The target is a HIRAN domain-containing protein from Roseobacteraceae, possibly a single domain of it: MQVLIYKTSLLRLEVNLCRDAIYLGDPLQLVQEGSDDVAAFVKLPSRLPFGIGKARKVRAGYLENHAKKLIVPALAKGGQLRVRIVEIQAGHLNSEGIDMISISVWGDPADIIPTVPLGRIVSPTVA

The starting binder is a nanobody: QVQLQESGGGLVQAGGSLRLSCAASGNLSDFEVMGWYRQAPGKEREFVAAIFLPGNTYYADSVKGRFTISRDNAKNTVYLQMNSLKPEDTAVYYCASILDAYWGQGTQVTVSS

The two are predicted to dock like this:
Amino acid sequence: MQVLIYKTSLLRLEVNLCRDAIYLGDPLQLVQEGSDDVAAFVKLPSRLPFGIGKARKVRAGYLENHAKKLIVPALAKGGQLRVRIVEIQAGHLNSEGIDMISISVWGDPADIIPTVPLGRIVSPTVA
Amino acid sequence: QVQLQESGGGLVQAGGSLRLSCAASGNLSDFEVMGWYRQAPGKEREFVAAIFLPGNTYYADSVKGRFTISRDNAKNTVYLQMNSLKPEDTAVYYCASILDAYWGQGTQVTVSS
């Protein structure tokens, strides 16, 4: 496991830092949605007391383009990723007035590096 | 549109060392992964080494402990230090922006015994 992305912001947040129990270090799961997006999911606690009930898996937001380009190959190979929240800013505490969440991504570089070089392989295997 | 230009190849005896350089015309800090591939005669092009933007590195098993990749973003240059060279390392070495599919022209490395 090596750092693949030191820090990247989530776009189009679907969670609320004032309401949802989201903290630094919380793990996330990255999921490719359609051809163009990678969503980040977080587990929120059950609303039932004493931990009764099941945790809820909730979409927190989406990866930025530069992060998506790096991570899509790893997801396509089913590679293991360790994803954690590394920065949180509540909207009422920043100049932009919006919640901000940043994540780090750790994984195996072998899941990113193509075994066949990109930008080519138009060599026909049937001749 | 990024141009990559390799240099530093040549003929060396087994056990020797070479340092390859890869100068880029664009801004290397815009590319998440830079690296080196090589192609020996009659073989497919194979991965050698990569360096990620945070600075961590990754190597093919055949070169671990002998080769070191590094990057100087201020000079827009990627380096491959090759030590303890073997005849099996003989190949054309290509610099690449791996995920963006930009390639250099290649530089020949020949290791004689």
């Amino acid at each position: 496991m090596q750092v693949l992305i030191y820090k990247t912001s989530l776009l189009r947040l679907e969670v609320n830092l004032c309401r949802d129990a989201i903290y630094l270090g919380d793990p996330l799961q990255l999921v490719q949605e359609g051809s163009d997006d990678v969503a980040a999911f977080v587990k929120l606690p059950s609303r039932l007391p004493f931990g009764i009930g099941k945790a809820r898996k909730v979409r927190a937001g989406y990866l930025e383009n530069h992060a998506k380009k790096l991570i899509v190959p790893a997801l396509a190979k089913g590679g293991q990723l360790r994803v954690r929240i590394v920065e949180i800013q509540a909207g009422h505490l920043n100049s932009e007035g919006i919640d901000m969440i940043s994540i780090s991504v750790w994984g195996d570089p072998a899941d990113i590096i193509p075994t066949v070089p990109l930008g080519r392989i138009v060599s026909p295997t049937v001749a | 549109q990024v141009q990559l230009q390799e240099s530093g190849g040549g003929l060396v005896q087994a056990g020797g060392s070479l340092r390859l350089s890869c100068a880029a015309s664009g801004n290397l800090s815009d590319f998440e992964v830079m690296g080196w591939y090589r192609q020996a005669p009659g073989k497919e092009r194979e991965f050698v080494a990569a360096i990620f933007l945070p600075g961590n590195t990754y190597y093919a098993d055949s070169v671990k402990g002998r080769f070191t990749i590094s990057r100087d973003n201020a000079k827009n240059t990627v380096y491959l230090q090759m030590n303890s060279l073997k005849p099996e390392d003989t190949a054309v070495y290509y610099c690449a922006s791996i995920l963006d599919a930009y390639w250099g022209q290649g530089t020949q490395v020949t290791v004689s015994s």

The site includes the target's strand from Gln2 to Ile5 and the loop after it, a helical face bearing His66, Lys69 and Leu70, and a largely nonpolar stretch from Pro109 to Pro117. Residues are numbered sequentially along each chain, not by an antibody scheme. Every structure and binding outcome here is computed rather than measured. Each step alters the running best, initially the starting nanobody, and is compared with it.

Problem. Is it true that the Tyr58Asn variant is predicted to bind more poorly than the running best?

Solution. Yes, far more poorly. Tyr58, in the binder's CDR2, rests against target Pro109, Ala110 and Ile113. With asparagine, no reliable binding arrangement emerges. A small polar amide is probably a poor replacement for a broad ring on this nonpolar patch. Tyr58 stays.

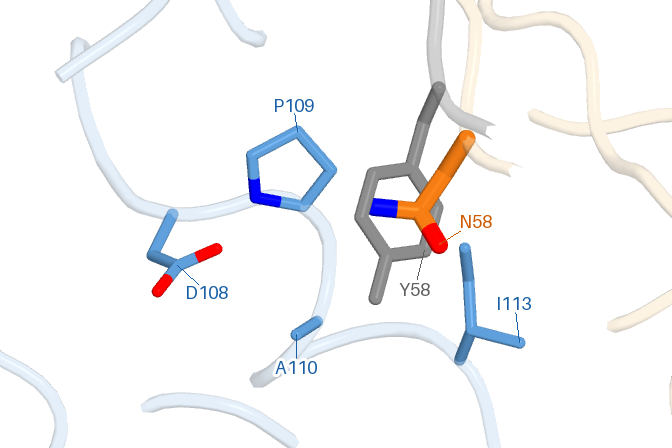
Tyr58Asn beside target Pro109, Ala110 and Ile113, with the old side chain gray, the new one orange and target residues blue. These views use one predicted model apiece and draw its polar contacts as dashes; the text counts only contacts that most of the models share.

Problem. Is Leu53Tyr/Leu99Pro/Ala101Gly expected to outperform the running best?

Solution. It is, and it becomes the running best. In CDR3, Leu99 lies against target Leu70 and Ile112, whereas proline meets Lys69 and Leu70. Glycine at 101 reduces alanine's contact with target Leu118 to a graze. CDR2 position 53 makes no consistent contact either way. Binder Val33 now reaches target Leu70, although binder Glu32 loses its hydrogen bond to target His66. Proline may steady the loop, but no substitution can be credited individually.

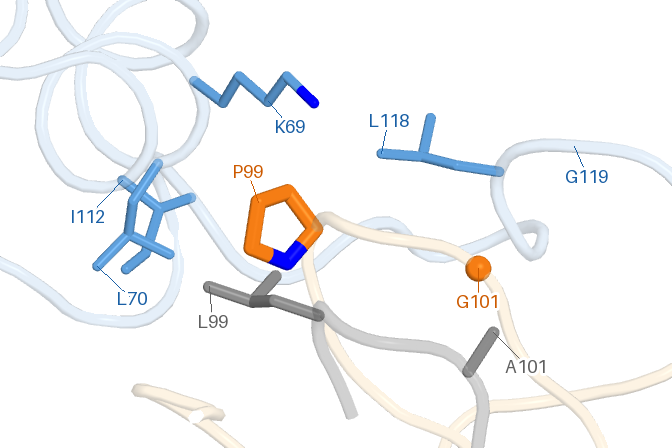
Leu99Pro and Ala101Gly near target Lys69, Leu70, Ile112 and Leu118.

Problem. Which way does predicted affinity move with Tyr58Leu?

Solution. Sharply downward, so tyrosine remains. Leucine preserves contact with target Pro109 and Ile113 but gives up Ala110, and the backbone of binder Thr57 loses a hydrogen bond to target Gln2. Since leucine is nonpolar, hydrophobicity alone seems insufficient here; the ring's reach and flat face probably matter.

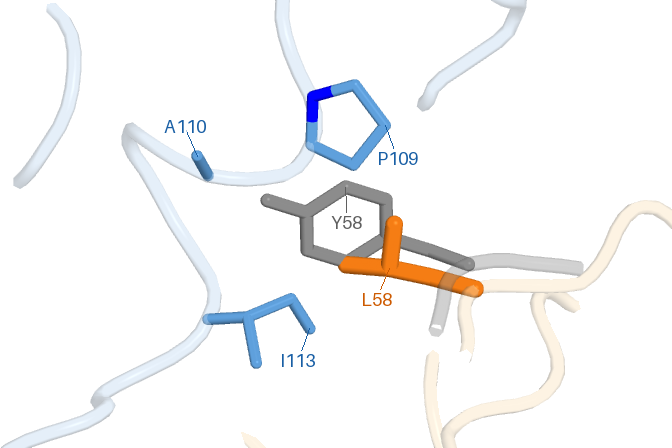
Tyr58Leu beside target Pro109, Ala110 and Ile113.

Problem. Is Asp100Ser likely to harm binding?

Solution. No, it is predicted to be neutral, and the running best stands. CDR3 Asp100 forms a salt bridge with target Lys69 in the starting design but only brushes it in the running best. Serine has no lasting contact, and other contacts are both gained and lost. So loose a charge pairing apparently contributes little.

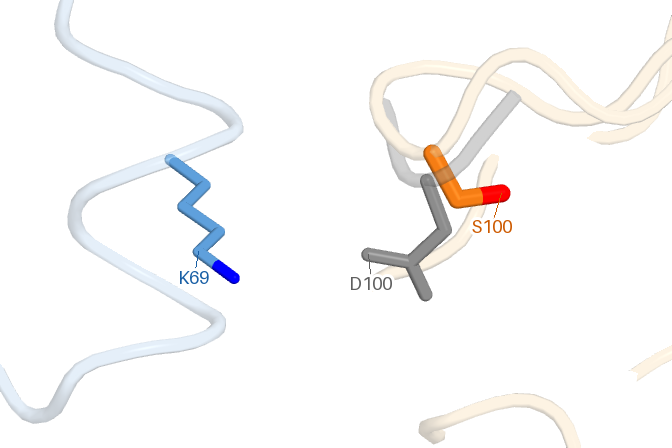
Asp100Ser near target Lys69.

Problem. Does Phe52Val make a better or a worse binder in the model?

Solution. A much worse one, and it is discarded. Phe52 in CDR2 touches target Leu4, Pro109 and Ile112, spanning the strand and the nonpolar stretch. The valine variant has no dependable modelled placement. Its short side chain presumably cannot bridge those surfaces.

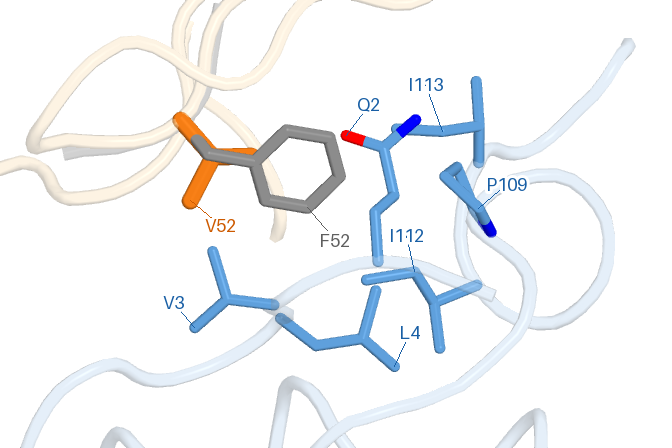
Phe52Val, with the variant laid onto the earlier design's pose, near target Leu4, Pro109, Ile112 and Ile113.

Problem. A colleague expects Phe31Gln to weaken binding. Does the prediction agree?

Solution. No, predicted binding is stronger, and this becomes the running best. Phe31 in CDR1 has no stable partner, while glutamine lightly touches target Ile5, Tyr6, Lys7 and His66. Binder Glu32 recovers its hydrogen bond to target His66, binder Pro99 also meets that histidine, and binder Tyr53 settles against target Tyr6, though CDR2 hydrogen bonds to target Gln2 lapse. A flexible amide may suit this partly polar edge better than an unengaged ring.

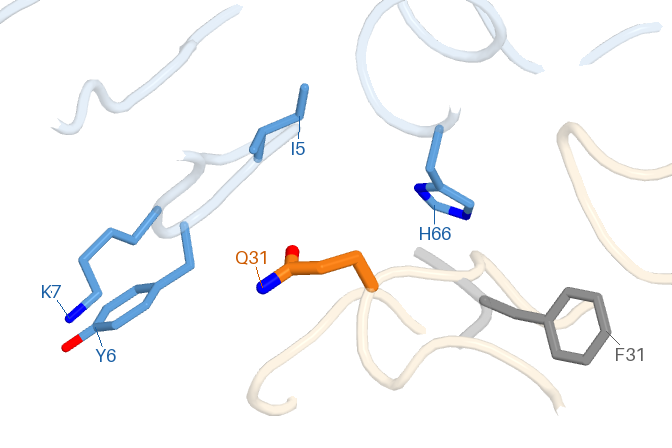
Phe31Gln near target Ile5, Tyr6, Lys7 and His66, with the old binder laid onto the new pose.

Problem. Is it correct that Gln31Asp/Tyr53Ser/Tyr58Leu outperforms the running best in the prediction?

Solution. No, it falls far short and is dropped. The binder shifts on the target. Asp31 retains only a faint contact with target His66, Ser53 loses tyrosine's contact with target Tyr6, and Leu58 leaves target Pro109 and Ile113. Tyr58Leu is damaging on its own and could explain the result, so the other substitutions cannot be judged.

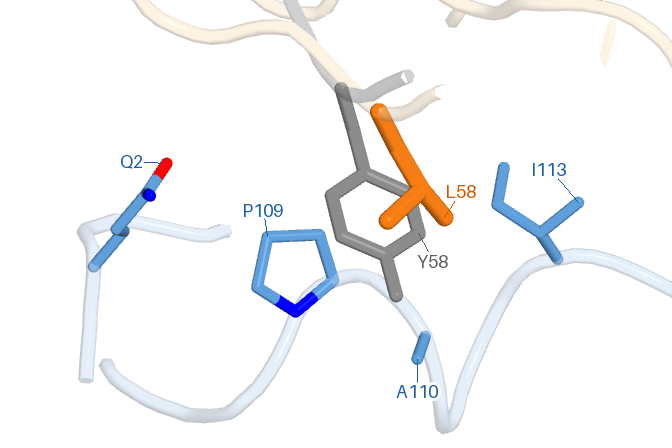
Tyr58Leu near target Gln2, Pro109, Ala110 and Ile113.

Problem. In which direction does Glu32Gln/Pro54Trp/Gly101Leu move the computed affinity?

Solution. Downward, and none of it is kept. Gln32 in CDR1 lacks glutamate's hydrogen bond to target His66. Trp54 in CDR2 touches target Tyr6, as proline does, but binder Tyr53 loses that contact. Leu101 reaches target Pro114, where glycine has no partner, and the binder's position shifts. Either the lost bond or the added bulk could be responsible.

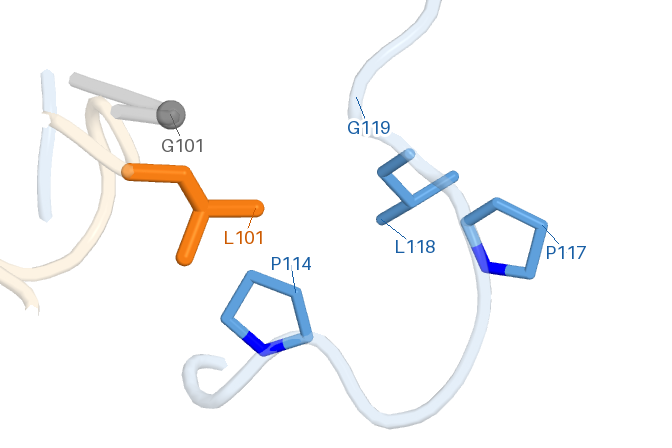
Gly101Leu near target Pro114, Pro117 and Leu118.

Problem. Is Ser97Leu likely to be harmful?

Solution. Yes, binding is predicted to weaken, so serine stays. Neither residue at this CDR3 position holds a target contact. Yet binder Glu32 and Pro99 both disengage from target His66, even as binder Gln31 gains a hydrogen bond to the backbone of target Lys7. The larger side chain may act indirectly, by disturbing the binder's loops.

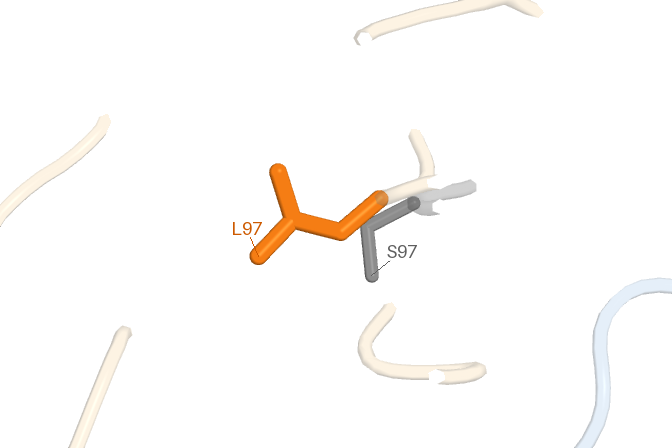
Ser97Leu, with no target residue close enough to be drawn.

Problem. Is the binder predicted to be better or worse with Val33Tyr?

Solution. Far worse, and valine is retained. Val33 in CDR1 sits against target Leu70, a compact nonpolar pairing. With tyrosine, the model finds no convincing complex. There is probably too little room for a ring here.

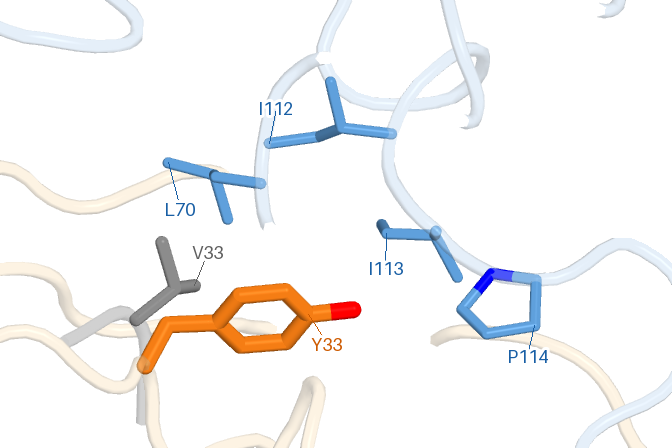
Val33Tyr near target Leu70, Ile112, Ile113 and Pro114.

Problem. Is it true that Glu32Ser/Phe52His/Tyr53Ser is modelled as binding more poorly than the running best?

Solution. Yes, by a wide margin, and it is set aside. In the running best, Glu32 hydrogen-bonds to target His66, Phe52 meets target Leu4, Pro109 and Ile112, and Tyr53 leans on target Tyr6. The variant's placement is too uncertain to assign contacts. Polar histidine plausibly suits the nonpolar patch badly, but its effect cannot be separated from that of the serines.

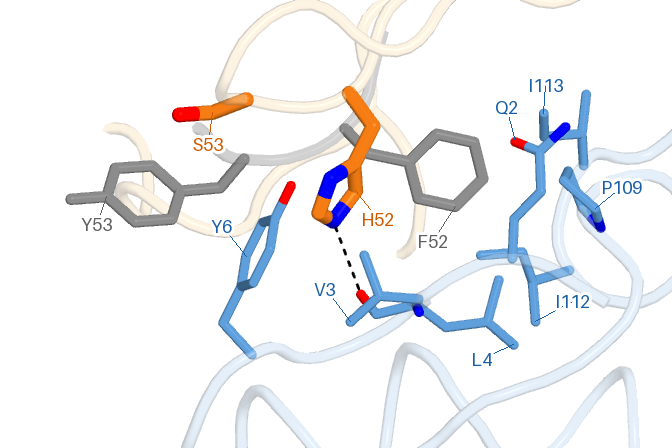
Phe52His and Tyr53Ser near target Leu4, Tyr6, Pro109 and Ile112.

Problem. Should Tyr58Ile be expected to outperform the running best?

Solution. No, it is predicted to underperform badly, and tyrosine stays. Isoleucine keeps contact with target Pro109 but loses Ile113. Hydrogen bonds gained by binder Gln31 and Asn56 do not rescue it. Together with asparagine and leucine, this suggests that smaller side chains, polar or not, cannot replace the ring.

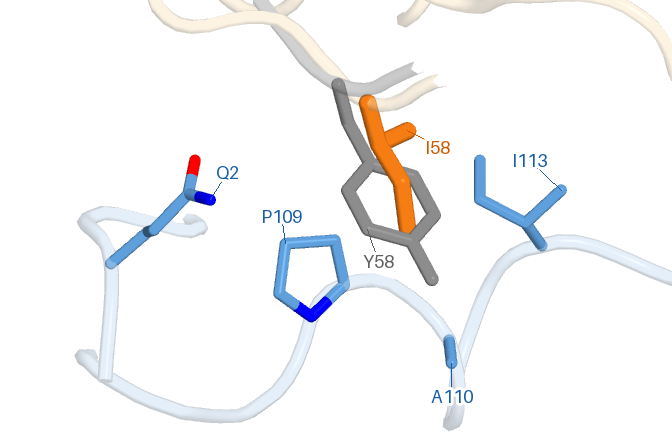
Tyr58Ile beside target Pro109, Ala110 and Ile113.

Problem. Where does predicted affinity go with Pro54Arg/Ser97Tyr/Gly101Gln?

Solution. Steeply down, leaving the running best unchanged. Arg54 maintains proline's contact with target Tyr6, Tyr97 has no more of a partner than serine, and Gln101 just skims target Leu118. Binder Phe47 gains contact with target Thr115, but binder Glu32, Tyr53 and Ile98 let go of target His66, Tyr6 and Pro114, respectively. Bulk at 97 may again be disruptive, though it is not isolated here.

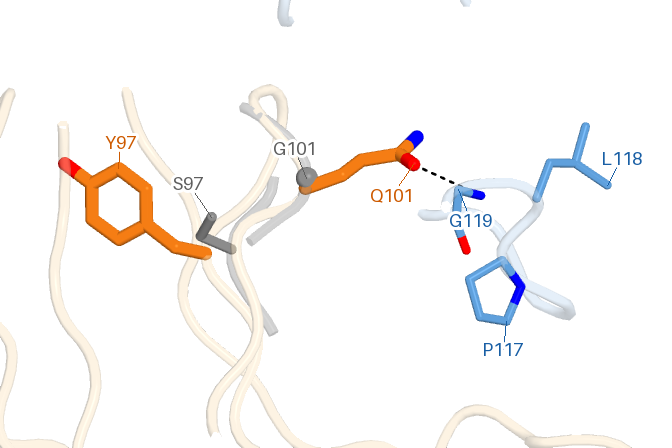
Gly101Gln and Ser97Tyr, with target Pro117, Leu118 and Gly119.

Problem. Is Tyr102Phe likely to hurt binding?

Solution. No, predicted binding is about the same, and it is not adopted. Neither ring at this CDR3 position engages the target consistently, so the hydroxyl presumably has little to contribute.

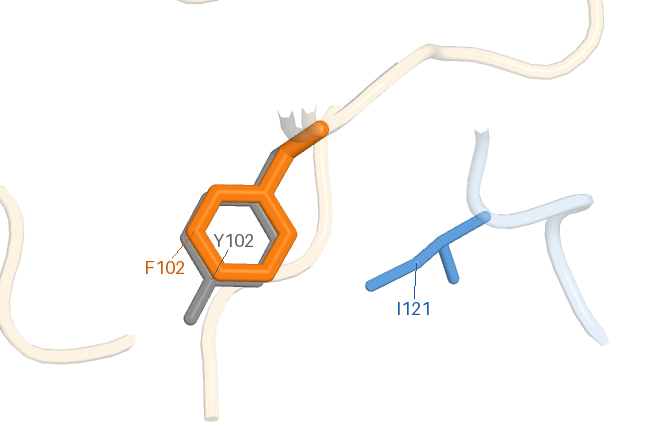
Tyr102Phe near target Ile121.

Problem. Does Phe52Leu give a better or a worse predicted binder?

Solution. A worse one, so phenylalanine remains. Leucine still touches target Leu4 but no longer Pro109 or Ile112, and gains elsewhere do not compensate. The decline is milder than with valine, consistent with a position that rewards nonpolar size and reach.

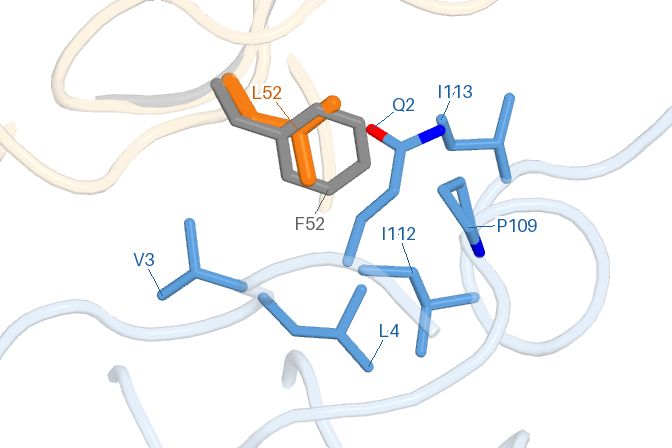
Phe52Leu near target Leu4, Pro109, Ile112 and Ile113.

Problem. A colleague suspects that Ser29His binds more poorly than the running best. Is that the prediction?

Solution. No, it is predicted to bind more strongly and is carried forward. Both residues at this CDR1 position contact target His66, but histidine offers a broader surface. Binder Gln31 gains hydrogen bonds to the backbone of target Tyr6 and Lys7, and binder Asn56 regains one to target Gln2. The Lys7 and Gln2 bonds also appear in poorer variants, so they alone cannot explain the improvement.

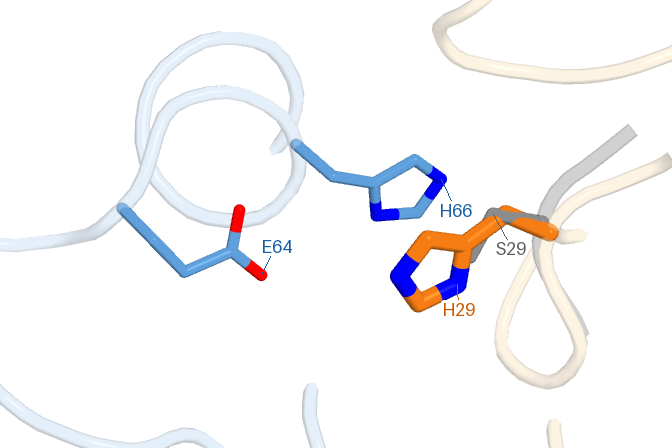
Ser29His near target Glu64 and His66.

The best design overall carries Ser29His/Phe31Gln/Leu53Tyr/Leu99Pro/Ala101Gly and is predicted to bind far better than the start, with a confidently modelled interface. Its sequence is: QVQLQESGGGLVQAGGSLRLSCAASGNLHDQEVMGWYRQAPGKEREFVAAIFYPGNTYYADSVKGRFTISRDNAKNTVYLQMNSLKPEDTAVYYCASIPDGYWGQGTQVTVSS

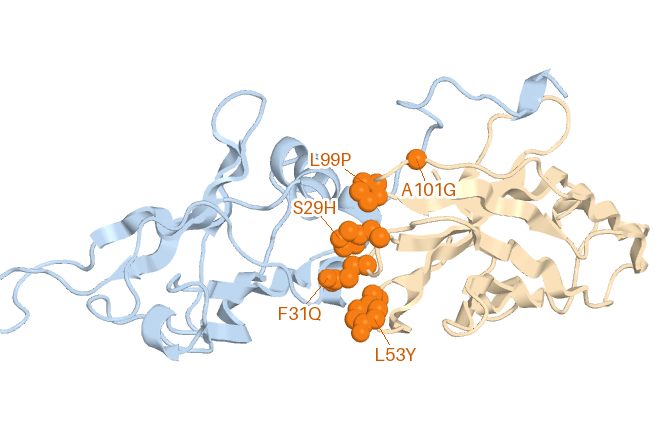
The whole final complex, with the target pale blue, the binder pale orange and side chains that differ from the start as orange spheres.

For this target, the predictions favor aromatic rings at binder positions 52 and 58: phenylalanine against target Leu4, Pro109, Ile112 and Ile113, and tyrosine against Pro109, Ala110 and Ile113. They favor compact Val33 beside target Leu70, and polar CDR1 residues at the edge, with His29 and Glu32 at target His66 and Gln31 bonding to the neighboring loop's backbone.

Binder Tyr53 against target Tyr6, Pro99 against the helical face, and Gly101 are supported only as a group. Framework Tyr37, Arg45, Phe47 and Trp103 cover target Ile113, Pro114 and Pro117, but are untested. Binder positions 100 and 102 tolerate the substitutions tried, although Asp100 forms a salt bridge with target Lys69 in the final model. The predictions argue against smaller side chains at 52 or 58, a large ring at 33, and added bulk at 97, even though that position makes no direct contact.